# Side-chain changes in a minibinder against phosphoribosylglycinamide formyltransferase

The starting design was an 83-residue minibinder, set against several loops and nearby helices of phosphoribosylglycinamide formyltransferase from a Deltaproteobacteria bacterium.

Target sequence: MNVERLPIGILASGTGSNFVAISDAIEARRLDAEIRVLVCNRPGAPVIEKARTRGIRVELVDHRKFDSRAAFDRHVAALLREAGVRLVVLAGFDRLVTGELLSAFPERVINIHPALLPAFRGVDAQRQAAEHGVAITGATVHIVDEEVDHGPIIIQAAVPVVPGEGAEEVRRRILAQEHRIFPYAIQLFAEDRVRVEGRFVRISGRPTPGDEALVSPPIAWNEKS

Starting binder sequence: GYKLVLEIDGVEFPYEDYDKEDRQDIARAATHELKNYPPGKRNTEEYKALKKLVEERKKEFPDLPPFSIARGPRGNLKVVPED

Backbone model:
Amino acid sequence: MNVERLPIGILASGTGSNFVAISDAIEARRLDAEIRVLVCNRPGAPVIEKARTRGIRVELVDHRKFDSRAAFDRHVAALLREAGVRLVVLAGFDRLVTGELLSAFPERVINIHPALLPAFRGVDAQRQAAEHGVAITGATVHIVDEEVDHGPIIIQAAVPVVPGEGAEEVRRRILAQEHRIFPYAIQLFAEDRVRVEGRFVRISGRPTPGDEALVSPPIAWNEKS
Amino acid sequence: GYKLVLEIDGVEFPYEDYDKEDRQDIARAATHELKNYPPGKRNTEEYKALKKLVEERKKEFPDLPPFSIARGPRGNLKVVPED
Repeated sequence: MNVERLPIGILASGTGSNFVAISDAIEARRLDAEIRVLVCNRPGAPVIEKARTRGIRVELVDHRKFDSRAAFDRHVAALLREAGVRLVVLAGFDRLVTGELLSAFPERVINIHPALLPAFRGVDAQRQAAEHGVAITGATVHIVDEEVDHGPIIIQAAVPVVPGEGAEEVRRRILAQEHRIFPYAIQLFAEDRVRVEGRFVRISGRPTPGDEALVSPPIAWNEKS
Repeated sequence: GYKLVLEIDGVEFPYEDYDKEDRQDIARAATHELKNYPPGKRNTEEYKALKKLVEERKKEFPDLPPFSIARGPRGNLKVVPED
């Protein structure tokens, strides 16, 4: 068990499936982090009760009570700083963040996107992939900058797209990988293994990848007699 | 009728629940989706509803700059029946 755990803040708006995956990884001792606060902007969001039943501090910050996205972000940034947060995790958060939040946590705001960035940035990423007919898609954890789904990439997971499957099955396959790579990305920060150098992320102590590749559809040679 | 929503993390949020800046981003994305709507699907109720919703958004925000993927929104844009 590590002596010091990384204090994180999580921003969420919805069901909280990535919040649960992160919390479970902490409970399992795989992730050396402490969720100091969950900030939710939606009063009825299911994630609120999930955080409360886990004994995690919840701050309900209703965005409709603020005059601008910037004013909301200033308030949230102050709250996160007061809680001692050192890494901000956007986990199903429905709002774009502004420079007010980003400047308060330089290179320390991270997000997960359900595509292999830079492909399929922005809205409807799973639908974009399905309609383009890609054979492989995935999820990407990245550092947030002022452009949507643009900042330096920390980790990606690839999943096959099976012909005839709808966007929902693809979404579920991606989500399963999100639940693996998002907690791991946070662990990299907890181990102080992440360095941002311009467009690139360097991860110290990174294992050498094997030679195996994902192939979709699978190769199946016809046997000849 | 139909309404415009963003689906994020398994929850649908109505357009009306967003502040002005977010509504502007959503309106631009909806306009972009209408322009790129598959030609074979332009006789559907979904297309007709999107067209009407976009026309309403153009009245609400007549001077919006063009859609840019860099500005958002995030999530999944949907046209769903009211109630």

All structures and shifts in binding were computed, and none was checked by experiment.

Binder I8 and D9 lay against the glycine-bearing target loops around T15 and G92. An acidic binder stretch from D17 to D25 faced target R42, R69 and R95, while the binder loop from I69 to G75 ran along target R121 to D124.

## The binder loop along target R121 to D124

The first candidate was P73->M + R74->I + N76->R. Binder P73 had packed against target V123 and shared a backbone hydrogen bond with it, R74 had reached target L96 and N111, and N76 had made only glancing contacts. In this variant, the predicted interaction with the target was weakened.

R76 formed a salt bridge with target E168 but sat near the like charge of target R171. M73 and I74 made little contact, and binder L77 lost its backbone hydrogen bond to target D124. The new ion pair probably could not offset a poorly seated loop.

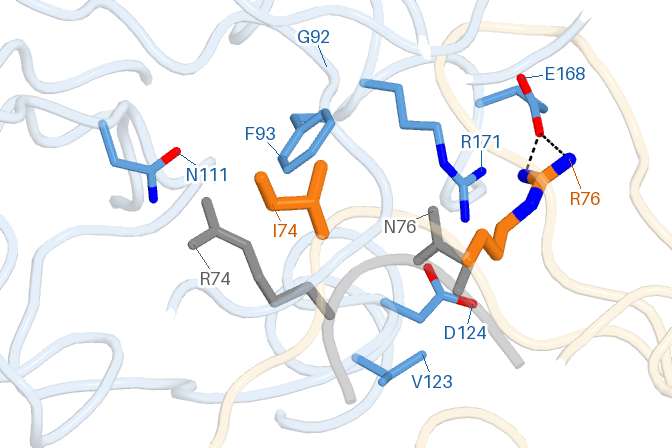
N76->R and R74->I near target N111, D124, E168 and R171, with old side chains gray, new ones orange and target residues blue. The close-ups each come from a single predicted structure, whose polar contacts are dashed; the text follows the consensus of the predictions, so the two can differ.

R71->K changed a binder residue that only grazed target L96 and V148. Note on this change: predicted binding stayed about level, and the parent sequence was retained. Lysine kept the charge and the same faint contacts, which likely explained the tolerance.

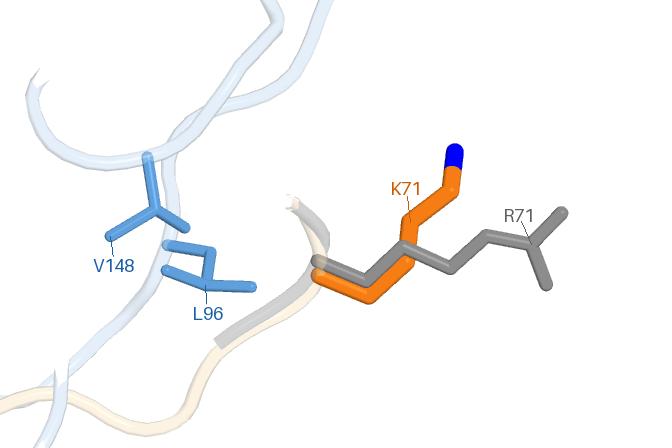
R71->K beside target L96 and V148.

In K41->E + I69->P, binder K41 had no lasting partner, while I69 had rested on target R121 and G122. The variant showed essentially unchanged binding in the model and was not adopted. E41 also found no partner, and P69 only brushed target R121 and V148, suggesting that close packing there was dispensable.

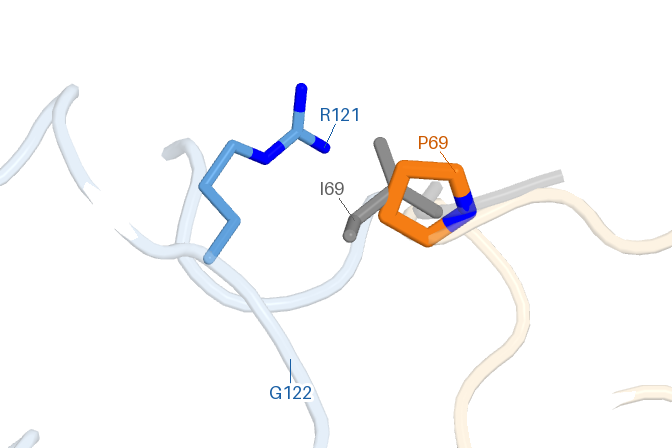
I69->P beside target R121 and G122.

## The target loops around T15, R42 and G92

D9->T + D17->W replaced two binder aspartates. D9 had hydrogen-bonded to the backbone of target T15 and G16; D17 had made a salt bridge to target R42 and a backbone hydrogen bond to target H63. Affinity was estimated to be far lower than that of the parent sequence. The binder could not be placed reliably, so no new contacts could be read and neither change could be singled out.

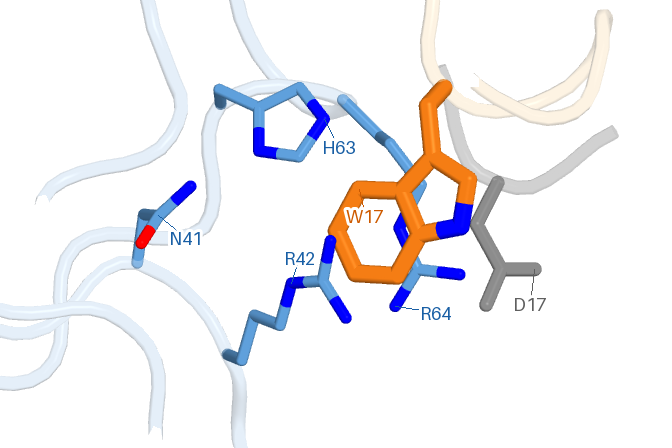
D17->W with target R42, H63 and R64.

I8->L + R71->K altered binder I8, which had packed against target G92 and D94, along with the lightly engaged R71. With this pair, the binder's modelled hold tightened, and the candidate became the parent sequence.

Since R71->K alone had been neutral, leucine was the likely cause. The contacts did not explain the gain: L8 packed only against target G92, and binder D17 and Y18 lost their polar links to target R42.

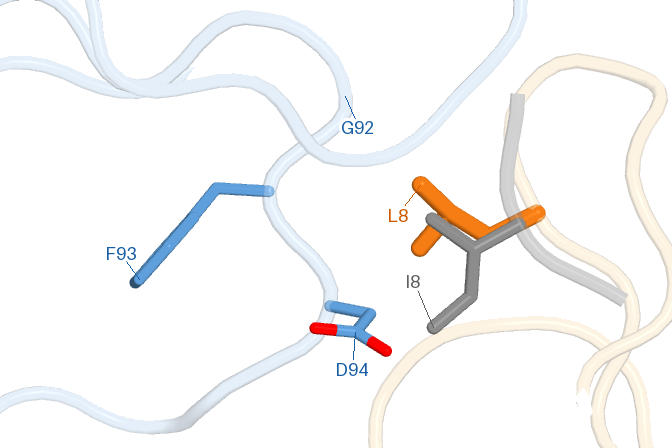
I8->L beside target G92, F93 and D94.

Next, binder L8, resting on target G92, was enlarged together with G72, which had skimmed target L96 and V148. For L8->Y + G72->F, predicted binding deteriorated sharply versus the parent sequence.

Y8 lay along target G92 to D94 and hydrogen-bonded to the backbone of target F93. F72 met target G122 and V123, but binder F13 and I69 each lost some packing. The two rings may have displaced their neighbours, although their separate effects were unresolved.

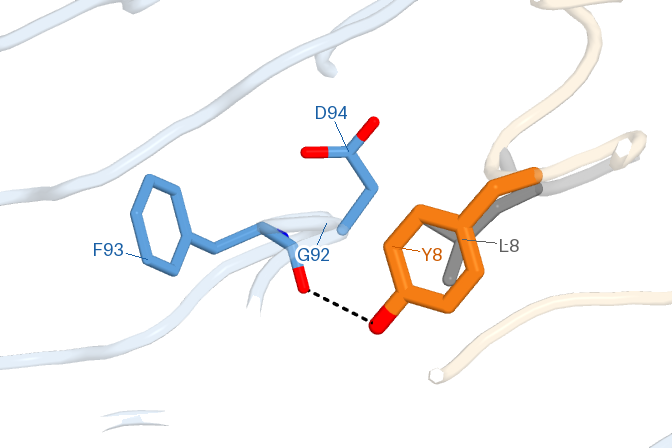
L8->Y beside target G92, F93 and D94.

## Target R171, R69 and the V123 backbone

E7->R reversed the charge of a binder residue that, in this parent sequence, lightly touched target R171. The computed interaction was weakened. R7 barely reached target E168, and added contacts from binder L8 and N76 did not compensate. An acid was probably the better match for the positive target R171.

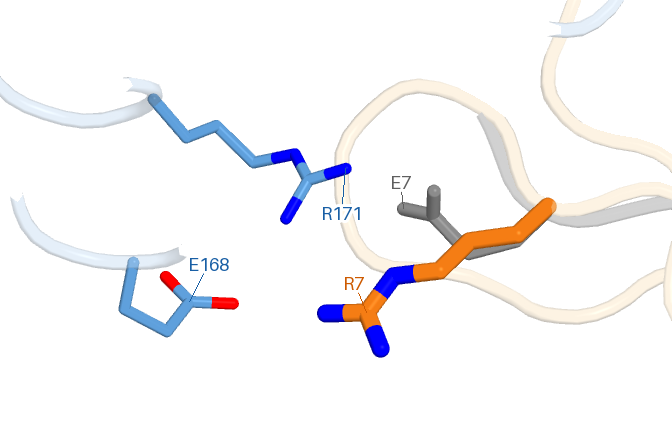
E7->R near target E168 and R171.

In E21->I + I69->P, binder E21 had lain against target R69 and hydrogen-bonded to its backbone, while I69 had covered target R121 and G122. Note on this pair: predicted binding went down.

I21 scarcely met target R69, and P69 packed only against target R121. Binder D22 and D25 lost salt bridges to target R95 and R69, respectively. Proline had been tolerated in an earlier combination, so disruption of the acidic helix was a plausible cause, though E21->I was never tested alone.

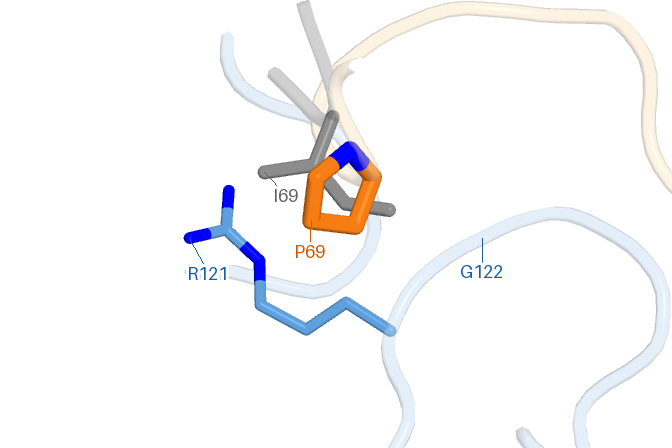
I69->P near target R121 and G122.

G72->S added a small hydroxyl side chain where the binder had only brushed target L96 and V148. The variant showed improved predicted binding and became the parent sequence. S72 packed against target G122 and hydrogen-bonded to the backbone of target V123, while binder L8 gained contact with target F93 and D94. The new bond plausibly anchored the loop, outweighing packing lost at binder I69, P73 and R74.

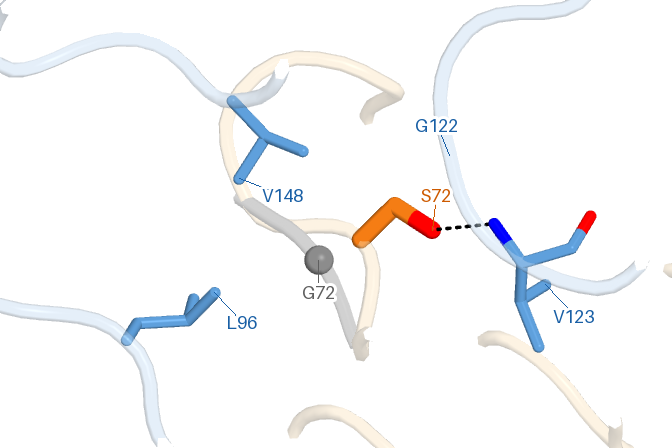
G72->S among target L96, G122, V123 and V148.

## Polar sites at target T15, R95 and R127

D9->T was then tried alone. Binder D9 had been hydrogen-bonding to the backbone of target T15, G16 and S17, and to the side chain of that serine. Affinity was estimated to be lower than that of the parent sequence. T9 kept just a faint contact with target T15. A run of backbone NH groups makes a good cradle for an anion, and neutral threonine probably could not stand in for the carboxylate.

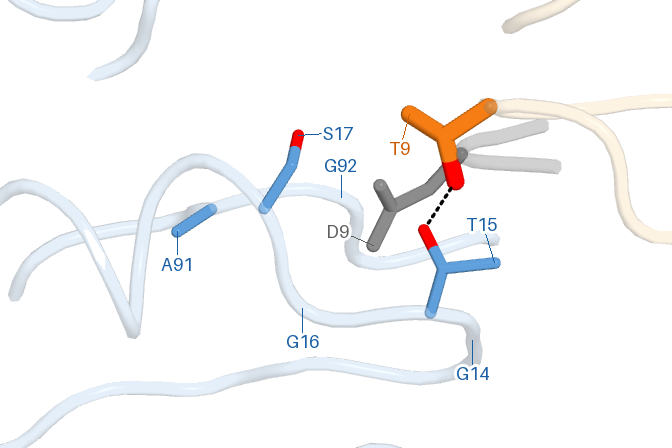
D9->T beside target G14 to S17 and G92.

D9->S + E33->Y + K71->T changed that same aspartate, along with binder E33, salt-bridged to target R127, and K71, loosely near target L96 and V148. With these changes, the predicted hold loosened.

S9 hardly reached target T15, Y33 leaned on target R127, and T71 grazed target L96. Binder A70 also lost its backbone hydrogen bond to target V148. The result fitted a preference for aspartate at binder position 9 without isolating it.

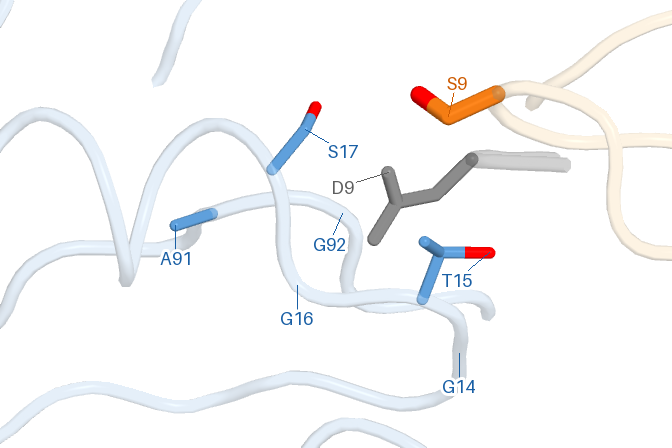
D9->S beside target G14 to S17 and G92.

Binder D19 had formed a salt bridge with target R95. For D19->Y, computed binding deteriorated greatly versus the parent sequence. Y19 packed against target H63, S68, R69 and R95 and made new hydrogen bonds, but the ion pair was gone. In this arginine-rich patch, negative charge apparently mattered more than added contact.

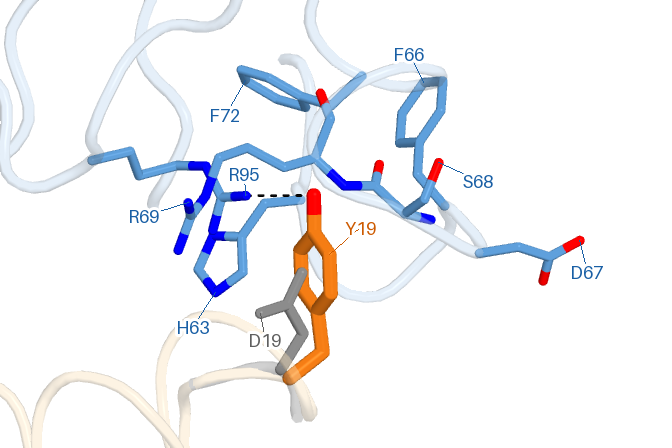
D19->Y among target H63, S68, R69 and R95.

V11->A + E33->R + S68->N followed. Binder V11 had packed against target G14 and P46, E33 had paired with target R127 while close to the like charge of target D124, and S68 had no stable contact. In this variant the predicted interaction was strengthened, and all three changes entered the parent sequence.

A11 made only light contact, N68 had no steady partner, and R33 lay against target R127 despite their shared charge. Binder F13 gained contact with target G14, while D9 lost some hydrogen bonding to target T15. Relief of repulsion from target D124 was possible, but the contacts gave no clear explanation and no single change could be credited.

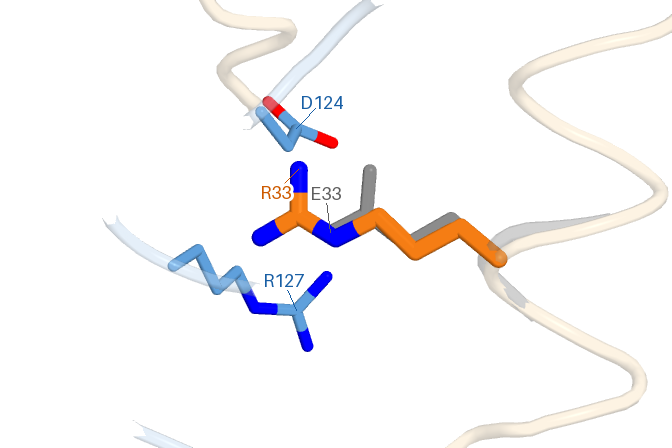
E33->R near target D124 and R127.

E7->A + D19->W + R74->D replaced the binder's salt-bridge partners for target R171 and R95, plus an arginine loosely surrounded by target residues including L96, N111 and D149. Note on this candidate: predicted binding went down steeply. No trustworthy bound arrangement emerged. Removing two ion pairs was a plausible cause, consistent with the single changes at binder positions 7 and 19.

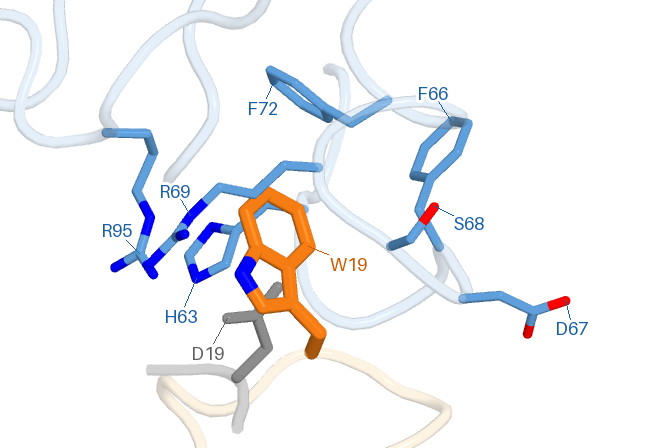
D19->W with target H63, S68, R69 and R95.

In D9->M + R33->E, binder D9 had hydrogen-bonded to target T15 and S17, and R33 had rested on target R127. The variant showed reduced binding in the model. E33 recovered its salt bridge to target R127, along with its closeness to target D124. M9 kept a backbone hydrogen bond to target T15 and touched target G92, but lacked the bonds to target S17. Either change could have contributed.

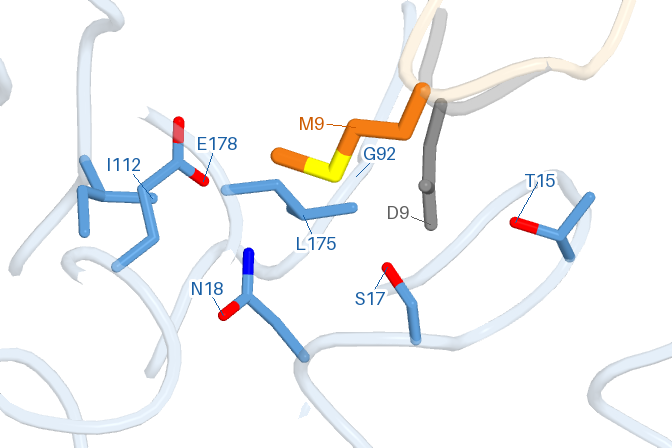
D9->M near target T15, S17, N18 and G92.

## Side-chain fit at target V123 and F93

S72->N replaced the binder serine that hydrogen-bonded to the backbone of target V123. Affinity was estimated to be below that of the parent sequence. N72 packed against target G122 and V123 without making that bond, suggesting that the longer amide could not reproduce the hydroxyl's geometry.

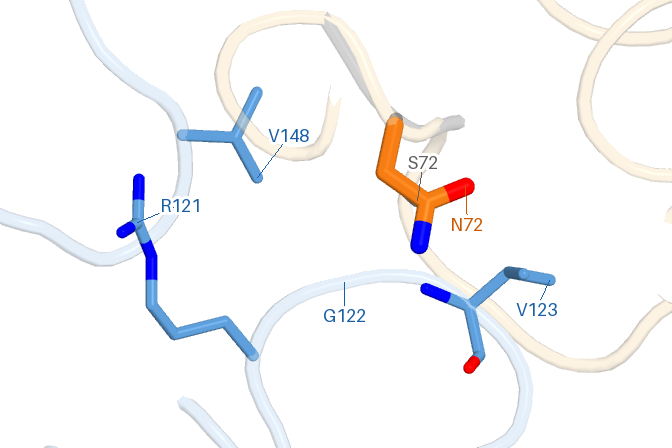
S72->N beside target G122, V123 and V148.

L8->V + S72->T put beta-branched residues at that serine and at binder L8, which had spanned target G92, F93 and D94. With both changes, the modelled hold loosened. V8 no longer packed against target F93, and T72 met target G122 and V148 but lacked the bond to target V123. Shorter reach and an awkward extra methyl group were both plausible causes.

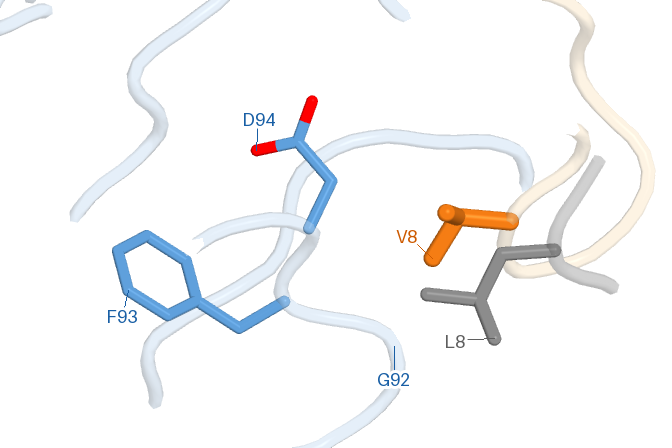
L8->V beside target G92, F93 and D94.

## The whole interface

The best design carried I8->L + V11->A + E33->R + S68->N + R71->K + G72->S. It was predicted to bind far better than the starting design, with a confidently modelled interface.

Final binder sequence: GYKLVLELDGAEFPYEDYDKEDRQDIARAATHRLKNYPPGKRNTEEYKALKKLVEERKKEFPDLPPFNIAKSPRGNLKVVPED

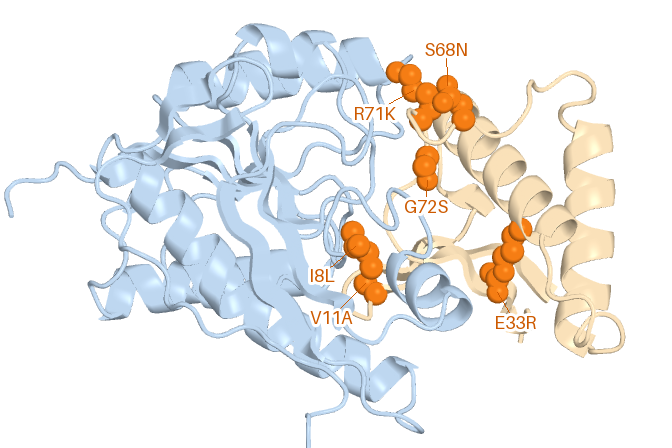
The whole final complex, with the target pale blue, the binder pale orange and side chains that differ from the start as orange spheres.

The predictions favored acidic binder residues facing the target's arginines: E7 at target R171, D17 at target R42, and D19, E21, D22 and D25 around target R69 and R95. They also favored aspartate at binder position 9, against the target loop from T15 to S17. Leucine was preferred at binder position 8, beside target G92 to D94, and serine at 72, whose bond to target V123 complemented the backbone hydrogen bonds of binder A70, P73, G75 and L77. Binder position 71 accepted arginine or lysine, while A11, R33 and N68 were supported only as a group.

The predictions disfavored replacing binder D9 or D19, reversing the charge at 7, and going larger than serine at 72. Every candidate that put an aromatic ring at binder position 8, 17, 19 or 72 was predicted to bind far worse, even where the ring added contacts, although only D19->Y was tested alone.